# A helical minibinder against a Tll0287-like domain

The starting design is a 65-residue minibinder that lays its second and third helices against a mostly loop-built surface of a Tll0287-like domain-containing protein from Nitrospirota. All structures and binding effects here are computed, not measured, and may be mistaken.

Target sequence: MRGLTSLALVILSLNLPLQNAALAGEQAGIPPETVANYLHAVIEADRTFYTIHVVERLQNGGGATAAENWRAKKDTLPLPAQFLIESSALSAMTGTPVRYRLISLWPINPLNAPRNTTEKAGLESLRAHPERVVTGTVTQGSETYFQAIYADRAISQSCVGCHNTHPQSAKKDFKLDEAIGGLVIEIPMGR

Starting binder: SQREKYIKIFEDFREKLKKTDPSDNKKIDDLWKDYYKQLSELDKKQPLEEELIELLEKMERELNQ

Structure prediction before any mutation:
Amino acid sequence: MRGLTSLALVILSLNLPLQNAALAGEQAGIPPETVANYLHAVIEADRTFYTIHVVERLQNGGGATAAENWRAKKDTLPLPAQFLIESSALSAMTGTPVRYRLISLWPINPLNAPRNTTEKAGLESLRAHPERVVTGTVTQGSETYFQAIYADRAISQSCVGCHNTHPQSAKKDFKLDEAIGGLVIEIPMGR
Amino acid sequence: SQREKYIKIFEDFREKLKKTDPSDNKKIDDLWKDYYKQLSELDKKQPLEEELIELLEKMERELNQ
Repeated sequence: MRGLTSLALVILSLNLPLQNAALAGEQAGIPPETVANYLHAVIEADRTFYTIHVVERLQNGGGATAAENWRAKKDTLPLPAQFLIESSALSAMTGTPVRYRLISLWPINPLNAPRNTTEKAGLESLRAHPERVVTGTVTQGSETYFQAIYADRAISQSCVGCHNTHPQSAKKDFKLDEAIGGLVIEIPMGR
Repeated sequence: SQREKYIKIFEDFREKLKKTDPSDNKKIDDLWKDYYKQLSELDKKQPLEEELIELLEKMERELNQ
């Protein structure tokens, strides 16, 4: 009977420390790199659908066109880039701390320029290697973010045509599937 | 100041848009292009900083509401 008593005490002591150690030592979440990849996949799928099946379909049928000031224009759609930017603003209104934006080395709207030298170097890297994801950490005030920058590729002739013919575009020789900019996704790290 | 120059560019542009017939797509496009040109030219001299970029993005979004 002495072995059963000793076993019961061991079970109780093992349960208490293991439960505490498991809570202290376990990572209770999805890595921010993985979260960024999931968001990128959804964001780009939705933008691709909008570009091809809404913008191009209606433009080819003569029913609508895409333009920067679409809200003030009759029969006008947001540009695919504005679809993404407007969606990110709506997402931010939910109070989510995740943020995303488009940047370019040759922005049509100057506000879409890279915000610092790190983002500029990231875009330059993605032009050479658009299959890569540029990752790092950034600090803004007391907040630390995991930053991922994905190539923003010209996925349709509508994207290529808009950039190459726009009077404010500094670069007018983009090709299909070329990196025209970058999608920046920033995930708070709580540090 | 730099901030005041950028805000004035936006406010002048907003006033021109308000006076423009919403169906005049050509004139609206020309106003946006002129606004972007003014931002780009000032940015070469007095580079935009992140907080001002965020403010101007918010102001542009509100204009399109």

On binder helix 2, Asp29 forms a salt bridge with target Lys73, Trp32 rests on Asn69, and Tyr36 nestles against the loop around Pro110. Helix 3 covers target Leu111 and surrounds Arg115 with glutamates. Throughout, residues numbered up to 65 are the binder's, and higher numbers are the target's. Each candidate is made from the parent, the best design so far.

## Along the binding helices

Q: Leu17 has no stable target contact, Ser40 grazes Pro110, and Glu50 forms a salt bridge with Arg115. Is L17Y/S40L/E50Y a better, worse or equivalent binder?

A: Worse, by prediction. No reliable pose emerges. Losing the charge pair may contribute, but the substitutions cannot be judged separately.

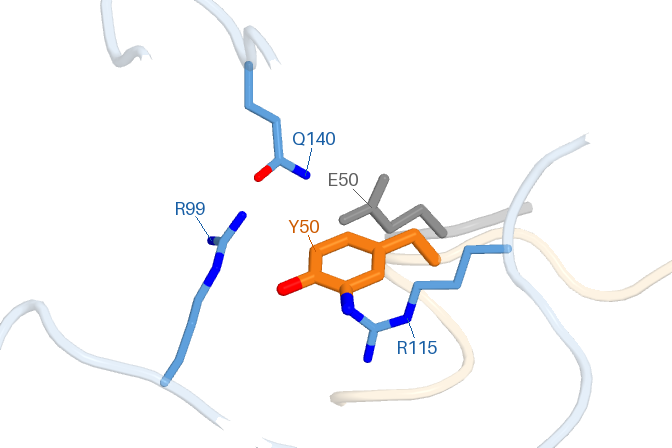
E50Y near target Arg99, Arg115 and Gln140, with the old side chain gray, the new one orange and target residues blue. Throughout, dashed lines are the polar contacts of just the one model drawn; the description keeps to bonds found in a majority of the models.

Q: Leu39 rests on target Pro110. Would L39F hold the target more firmly?

A: No, the predicted hold is weaker. The binder's placement becomes uncertain, perhaps because a rigid ring fits this spot less easily than leucine.

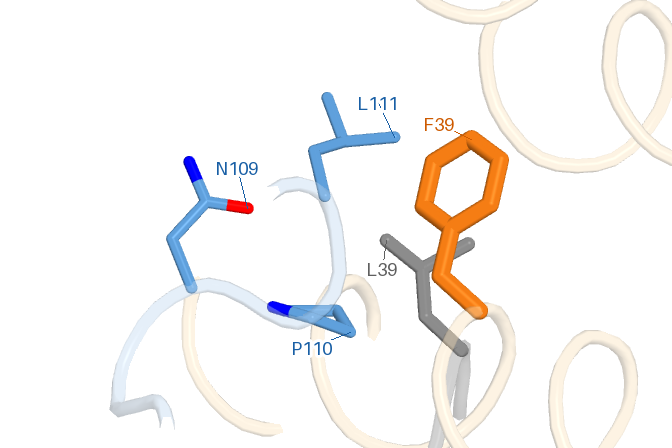
L39F beside target Asn109, Pro110 and Leu111.

Q: Lys33 lies against target Pro167 and Gln168. How does K33M affect recognition?

A: Predicted recognition is essentially the same, so the parent stays. Methionine touches His166 instead, suggesting that the lysine's charge is dispensable.

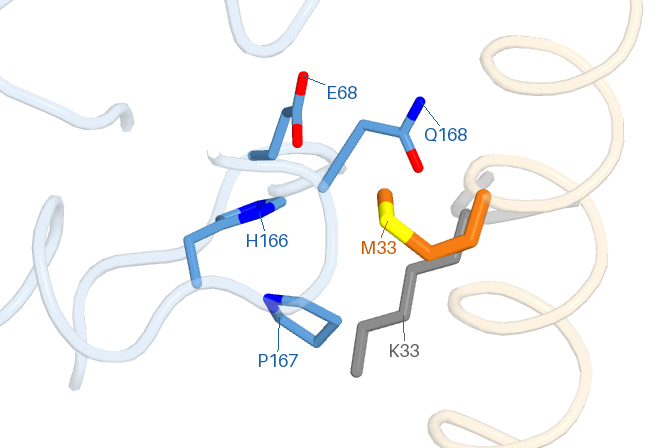
K33M with target Glu68, His166, Pro167 and Gln168.

Q: Trp32 touches target Asn69, Tyr36 meets Glu68, Ile108, Asn109, Pro110 and Gln168, and Gln65 brushes Arg71. How does W32Q/Y36K/Q65Y compare?

A: It is a worse binder in the model, with no dependable pose. Trading broad rings for flexible polar chains plausibly removes packing, though no substitution is isolated.

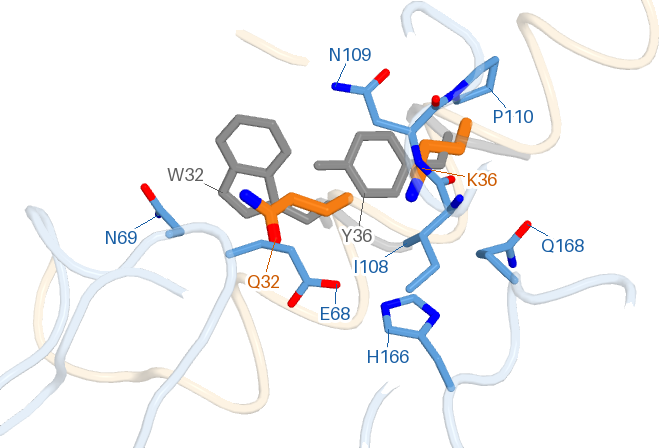
W32Q and Y36K laid onto the parent's pose, near target Glu68, Asn69, Pro110 and Gln168.

Q: Pro22 skims target Ala72 and Lys73, Trp32 touches Asn69, and Lys33 meets Pro167 and Gln168. Would P22S/W32Y/K33A grip more firmly?

A: Yes, far more firmly by prediction, and it becomes the parent. Ser22 makes a backbone-to-backbone hydrogen bond with target Lys74, Tyr32 touches Asn69 and Ala72, and Ala33 retains Gln168. Binder Leu17 and Ile28 also reach Ala72, and Arg61 gains a backbone hydrogen bond to Arg71, while some packing on Asn69, Arg71 and Leu111 is lost.

Serine has the backbone NH that proline lacks, and a smaller ring may let the target loop settle closer. This candidate alone cannot divide the credit.

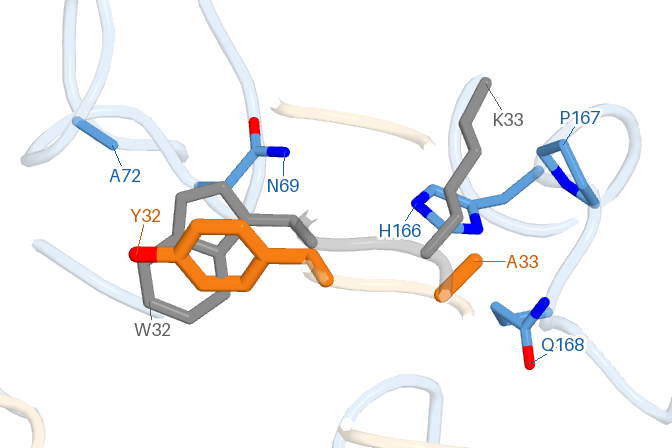
W32Y and K33A with target Asn69, Ala72, His166, Pro167 and Gln168.

## Polar contacts and their neighbours

Q: Ser22 bonds to target Lys74, Ala33 touches Gln168, and Arg61 bonds to Arg71 while resting on Glu86 and Ala89. What does S22P/A33I/R61K do to recognition?

A: Predicted recognition suffers greatly, and no convincing pose remains. Disrupted hydrogen bonding or crowding by the branched isoleucine could be responsible.

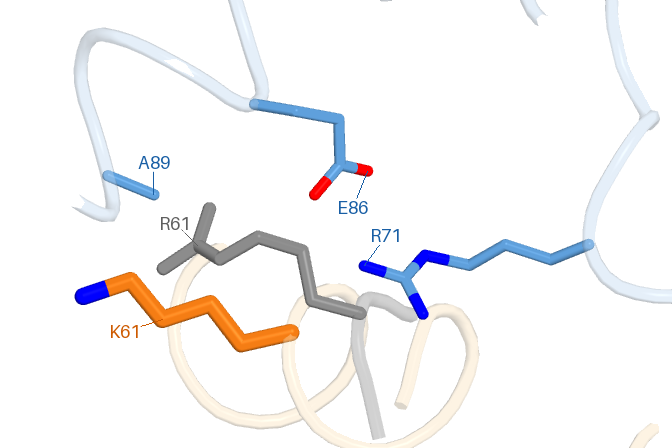
R61K laid onto the parent's pose, with target Arg71, Glu86 and Ala89.

Q: Asp29 bonds to target Asn69 and pairs with Lys73, Ser40 grazes Pro110, and Glu50 lies against Arg115. Is D29E/S40N/E50R better, worse or equivalent?

A: Far worse, as computed, with no trustworthy placement. Arg50 may repel Arg115, and the longer Glu29 may misalign with its partners, but neither is tested alone.

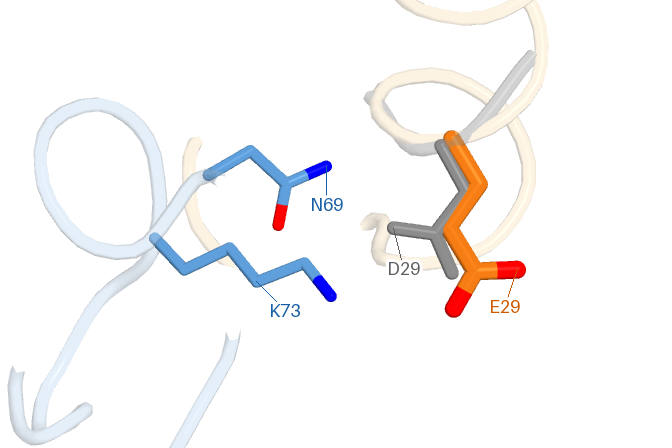
D29E laid onto the parent's pose, with target Asn69 and Lys73.

Q: Asn25 touches target Lys73, Tyr36 covers Ile108, Asn109 and Pro110, and Glu54 pairs with Arg115. Would N25Q/Y36M/E54D hold on more firmly?

A: No, the modelled hold is far weaker. The binder sits differently: Gln25 bonds to Glu124, Met36 meets Pro114, Asn116 and Thr117, and Asp54 has no lasting partner. Losing the ring and shortening the acid may undermine the original seating.

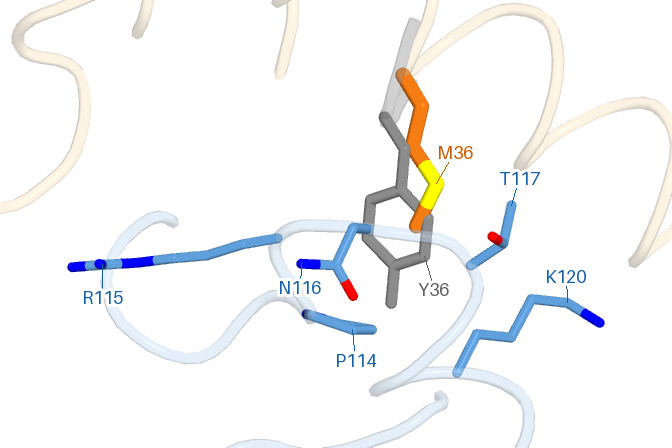
Y36M with the parent laid onto the new pose, near target Pro114, Asn116 and Thr117.

Q: Asn25 touches target Lys73, Glu57 rests on Leu111 and pairs with Arg115, and Gln65 has no regular partner. How does N25Y/E57H/Q65W affect recognition?

A: It looks essentially unchanged in the prediction, and the parent stays. Tyr25 and His57 hydrogen-bond to the backbones of Lys74 and Leu111 respectively, and Trp65 leans on Arg71. These gains may merely offset the lost salt bridge.

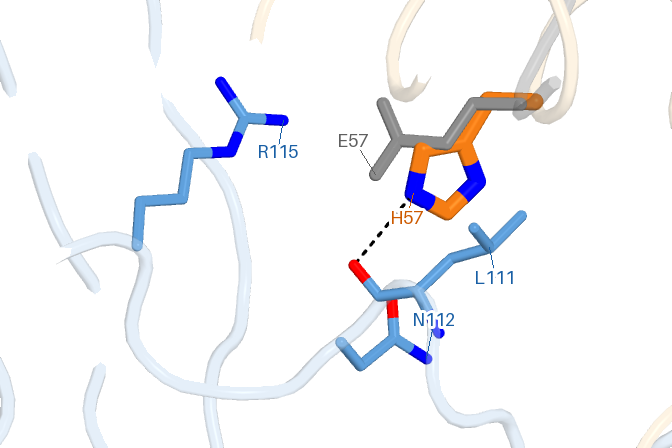
E57H beside target Leu111, Asn112 and Arg115.

## The middle of helix 2

Q: Ile28 touches target Ala72 and Lys73, Tyr36 covers Ile108 through Pro110, and Glu50 meets Arg115. How does I28Q/Y36F/E50K rate?

A: It is predicted to bind far worse, and its pose is unresolved. A hydrophobic contact turns polar, a hydroxyl disappears, and a positive charge approaches Arg115. Any of these could matter.

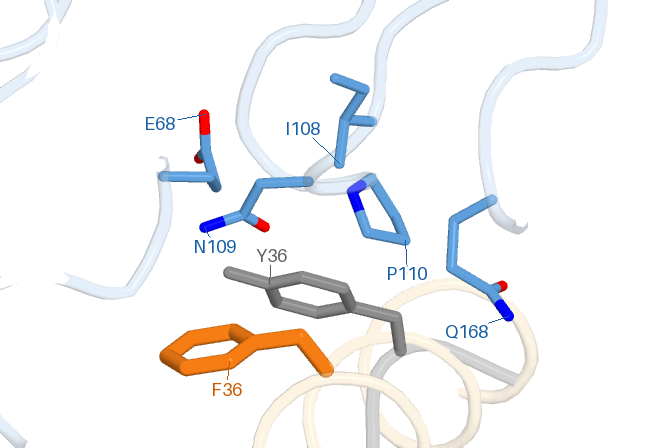
Y36F laid onto the parent's pose, with target Glu68, Ile108, Asn109, Pro110 and Gln168.

Q: Ser22 bonds to target Lys74, Tyr32 touches Asn69 and Ala72, and Ala33 meets Gln168. Would S22P/Y32W/A33D tighten the grip?

A: No, the expected grip is far looser. Pro22 loses the backbone bond, Trp32 keeps only Asn69, Asp33 shifts to Pro167, and the Arg61 bond to Arg71 disappears. Contacts resemble those of the starting design, suggesting that the reversions undo its reseating.

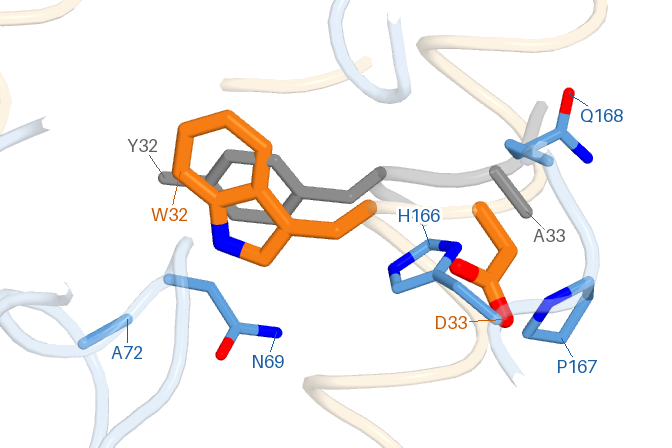
Y32W and A33D with target Asn69, Ala72, His166, Pro167 and Gln168.

Q: Asp30 makes no sustained target contact. What is the effect of D30E on recognition?

A: Predicted recognition suffers badly, and the binder cannot be placed reliably. The contacts do not explain this.

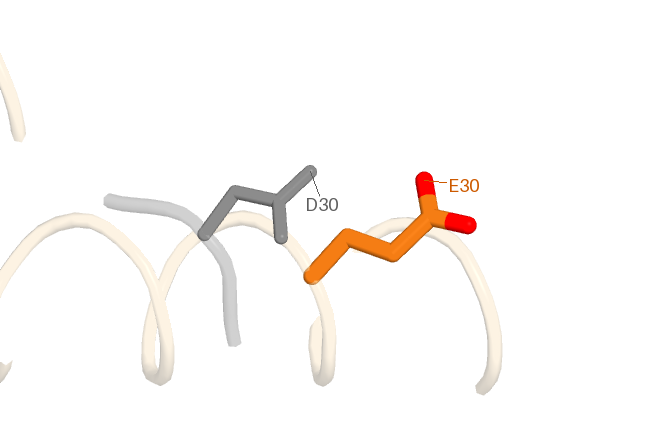
D30E, with no target residue near enough to draw.

Q: Tyr32 rests on target Asn69 and Ala72. Is Y32W alone better, worse or equivalent?

A: Far worse, by prediction. Trp32 gains a hydrogen bond to Asn69, but neither it nor Leu17 holds contact with Ala72, and the backbone bonds to Lys74 and Arg71 vanish. This isolates the value of Tyr32, whose smaller ring probably lets its neighbours reach the target loop.

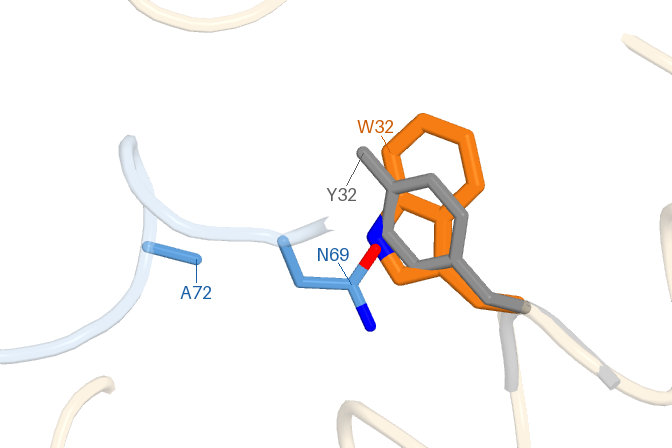
Y32W beside target Asn69 and Ala72.

## The binder's tail and the target's Pro110 loop

Q: Terminal Gln65 has no consistent target partner. Would Q65E hold on more firmly?

A: No, the predicted hold is about as before, and the parent stays. Glu65 also remains free, which probably explains the tolerance. Ser22 adds packing against Lys74 without evident benefit.

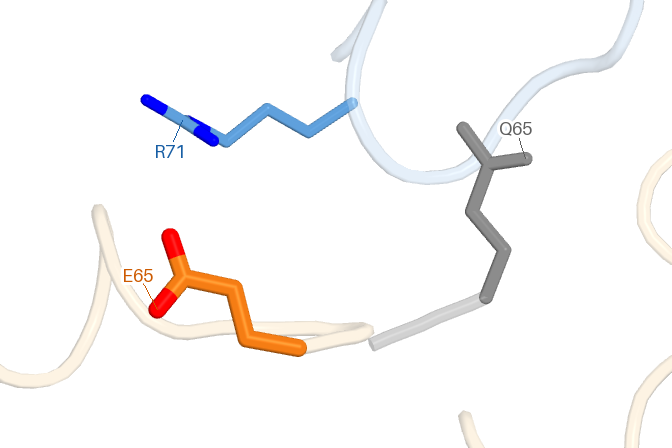
Q65E near target Arg71, with the parent laid onto the new pose.

Q: Tyr36 lies across target Ile108, Asn109 and Pro110. How does Y36Q change recognition?

A: Modelled recognition falls sharply, leaving no credible pose. Glutamine can form hydrogen bonds, but it probably cannot replace the flat surface that tyrosine offers this loop.

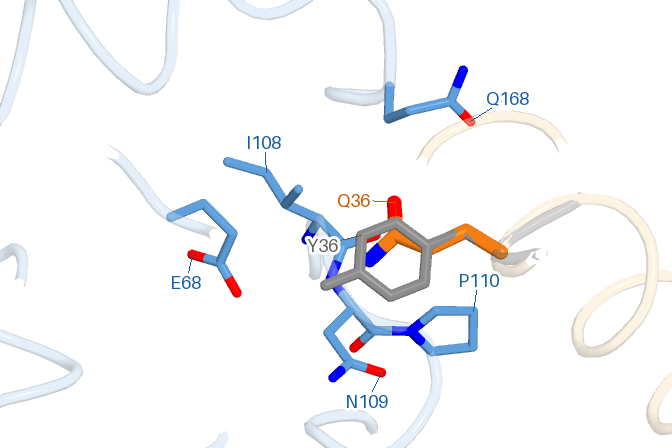
Y36Q laid onto the parent's pose, with target Glu68, Ile108, Asn109, Pro110 and Gln168.

Q: Asp43 makes no lasting target contact. Is D43M better, worse or equivalent?

A: Far better, by prediction, and it becomes the parent. Met43 reaches Pro110, while Ser22 settles against Lys74 and Glu50 gains a hydrogen bond to Gln140. A longer, flexible, nonpolar chain likely extends the hydrophobic cover that Tyr36 and Leu39 give the proline.

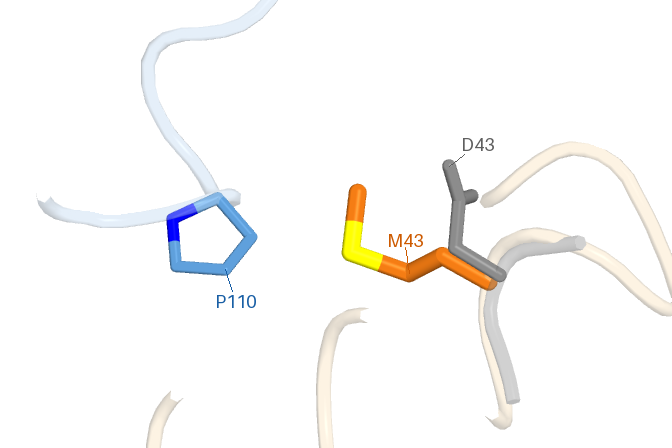
D43M beside target Pro110.

## The end of helix 3

Q: Arg61 makes a backbone hydrogen bond to target Arg71 and touches Ala89. Would R61K hold the target more firmly?

A: No, far less firmly in the model, with no settled pose. Positive charge alone appears insufficient. Arginine's reach or flat tip may matter, though the contacts do not establish how.

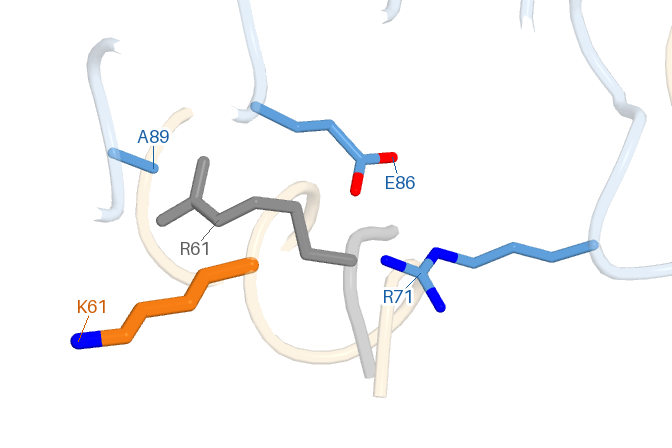
R61K with target Arg71, Glu86 and Ala89.

Q: Glu60 hydrogen-bonds to target Asn109. What does E60R mean for recognition?

A: Predicted recognition suffers greatly. Arg60 only brushes Asn109, and both the packing of Ser22 against Lys74 and the Glu50 bond to Gln140 are lost. The asparagine's amide probably favors an acceptor here over a bulky donor.

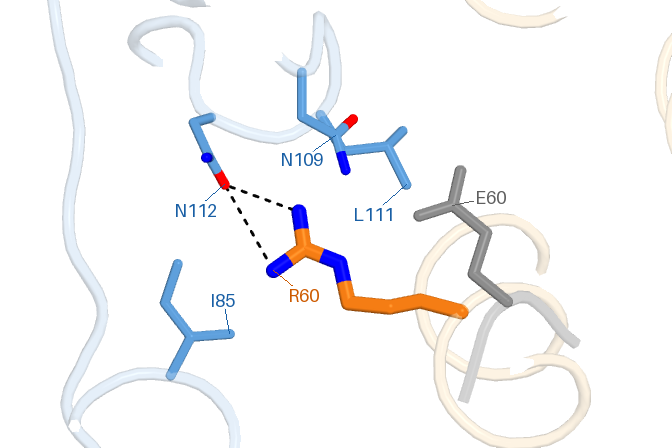
E60R with target Ile85, Asn109, Leu111 and Asn112.

## The whole interface

The best design carries P22S/W32Y/K33A/D43M. It is predicted to bind far better than the start, with a confidently modelled interface.

Final binder: SQREKYIKIFEDFREKLKKTDSSDNKKIDDLYADYYKQLSELMKKQPLEEELIELLEKMERELNQ

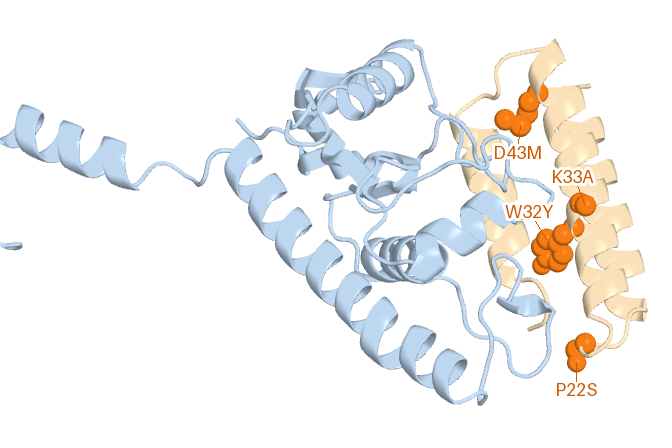
The final complex, with the target pale blue, the binder pale orange and side chains that differ from the start as orange spheres.

Along the target loop from Asn69 to Lys74, the predictions favor tyrosine over tryptophan at binder position 32 and arginine over lysine at 61. Ser22 and Asp29 add polar bonds there, although neither is tested alone.

Around target Pro110 and Leu111, they favor aromatic Tyr36, aliphatic Leu39 and flexible, nonpolar Met43, with Glu60 bonding to nearby Asn109. Glutamates at 50, 54 and 57 complement target Arg115, though the evidence comes from combined substitutions, and His57 is tolerated in one combination. Terminal position 65 appears permissive.

The predictions argue against glutamine at 36, phenylalanine at 39, arginine at 60 and, less certainly, a positive charge at 50. They also favor keeping Asp30, where even a conservative substitution away from the target sharply weakens modelled binding.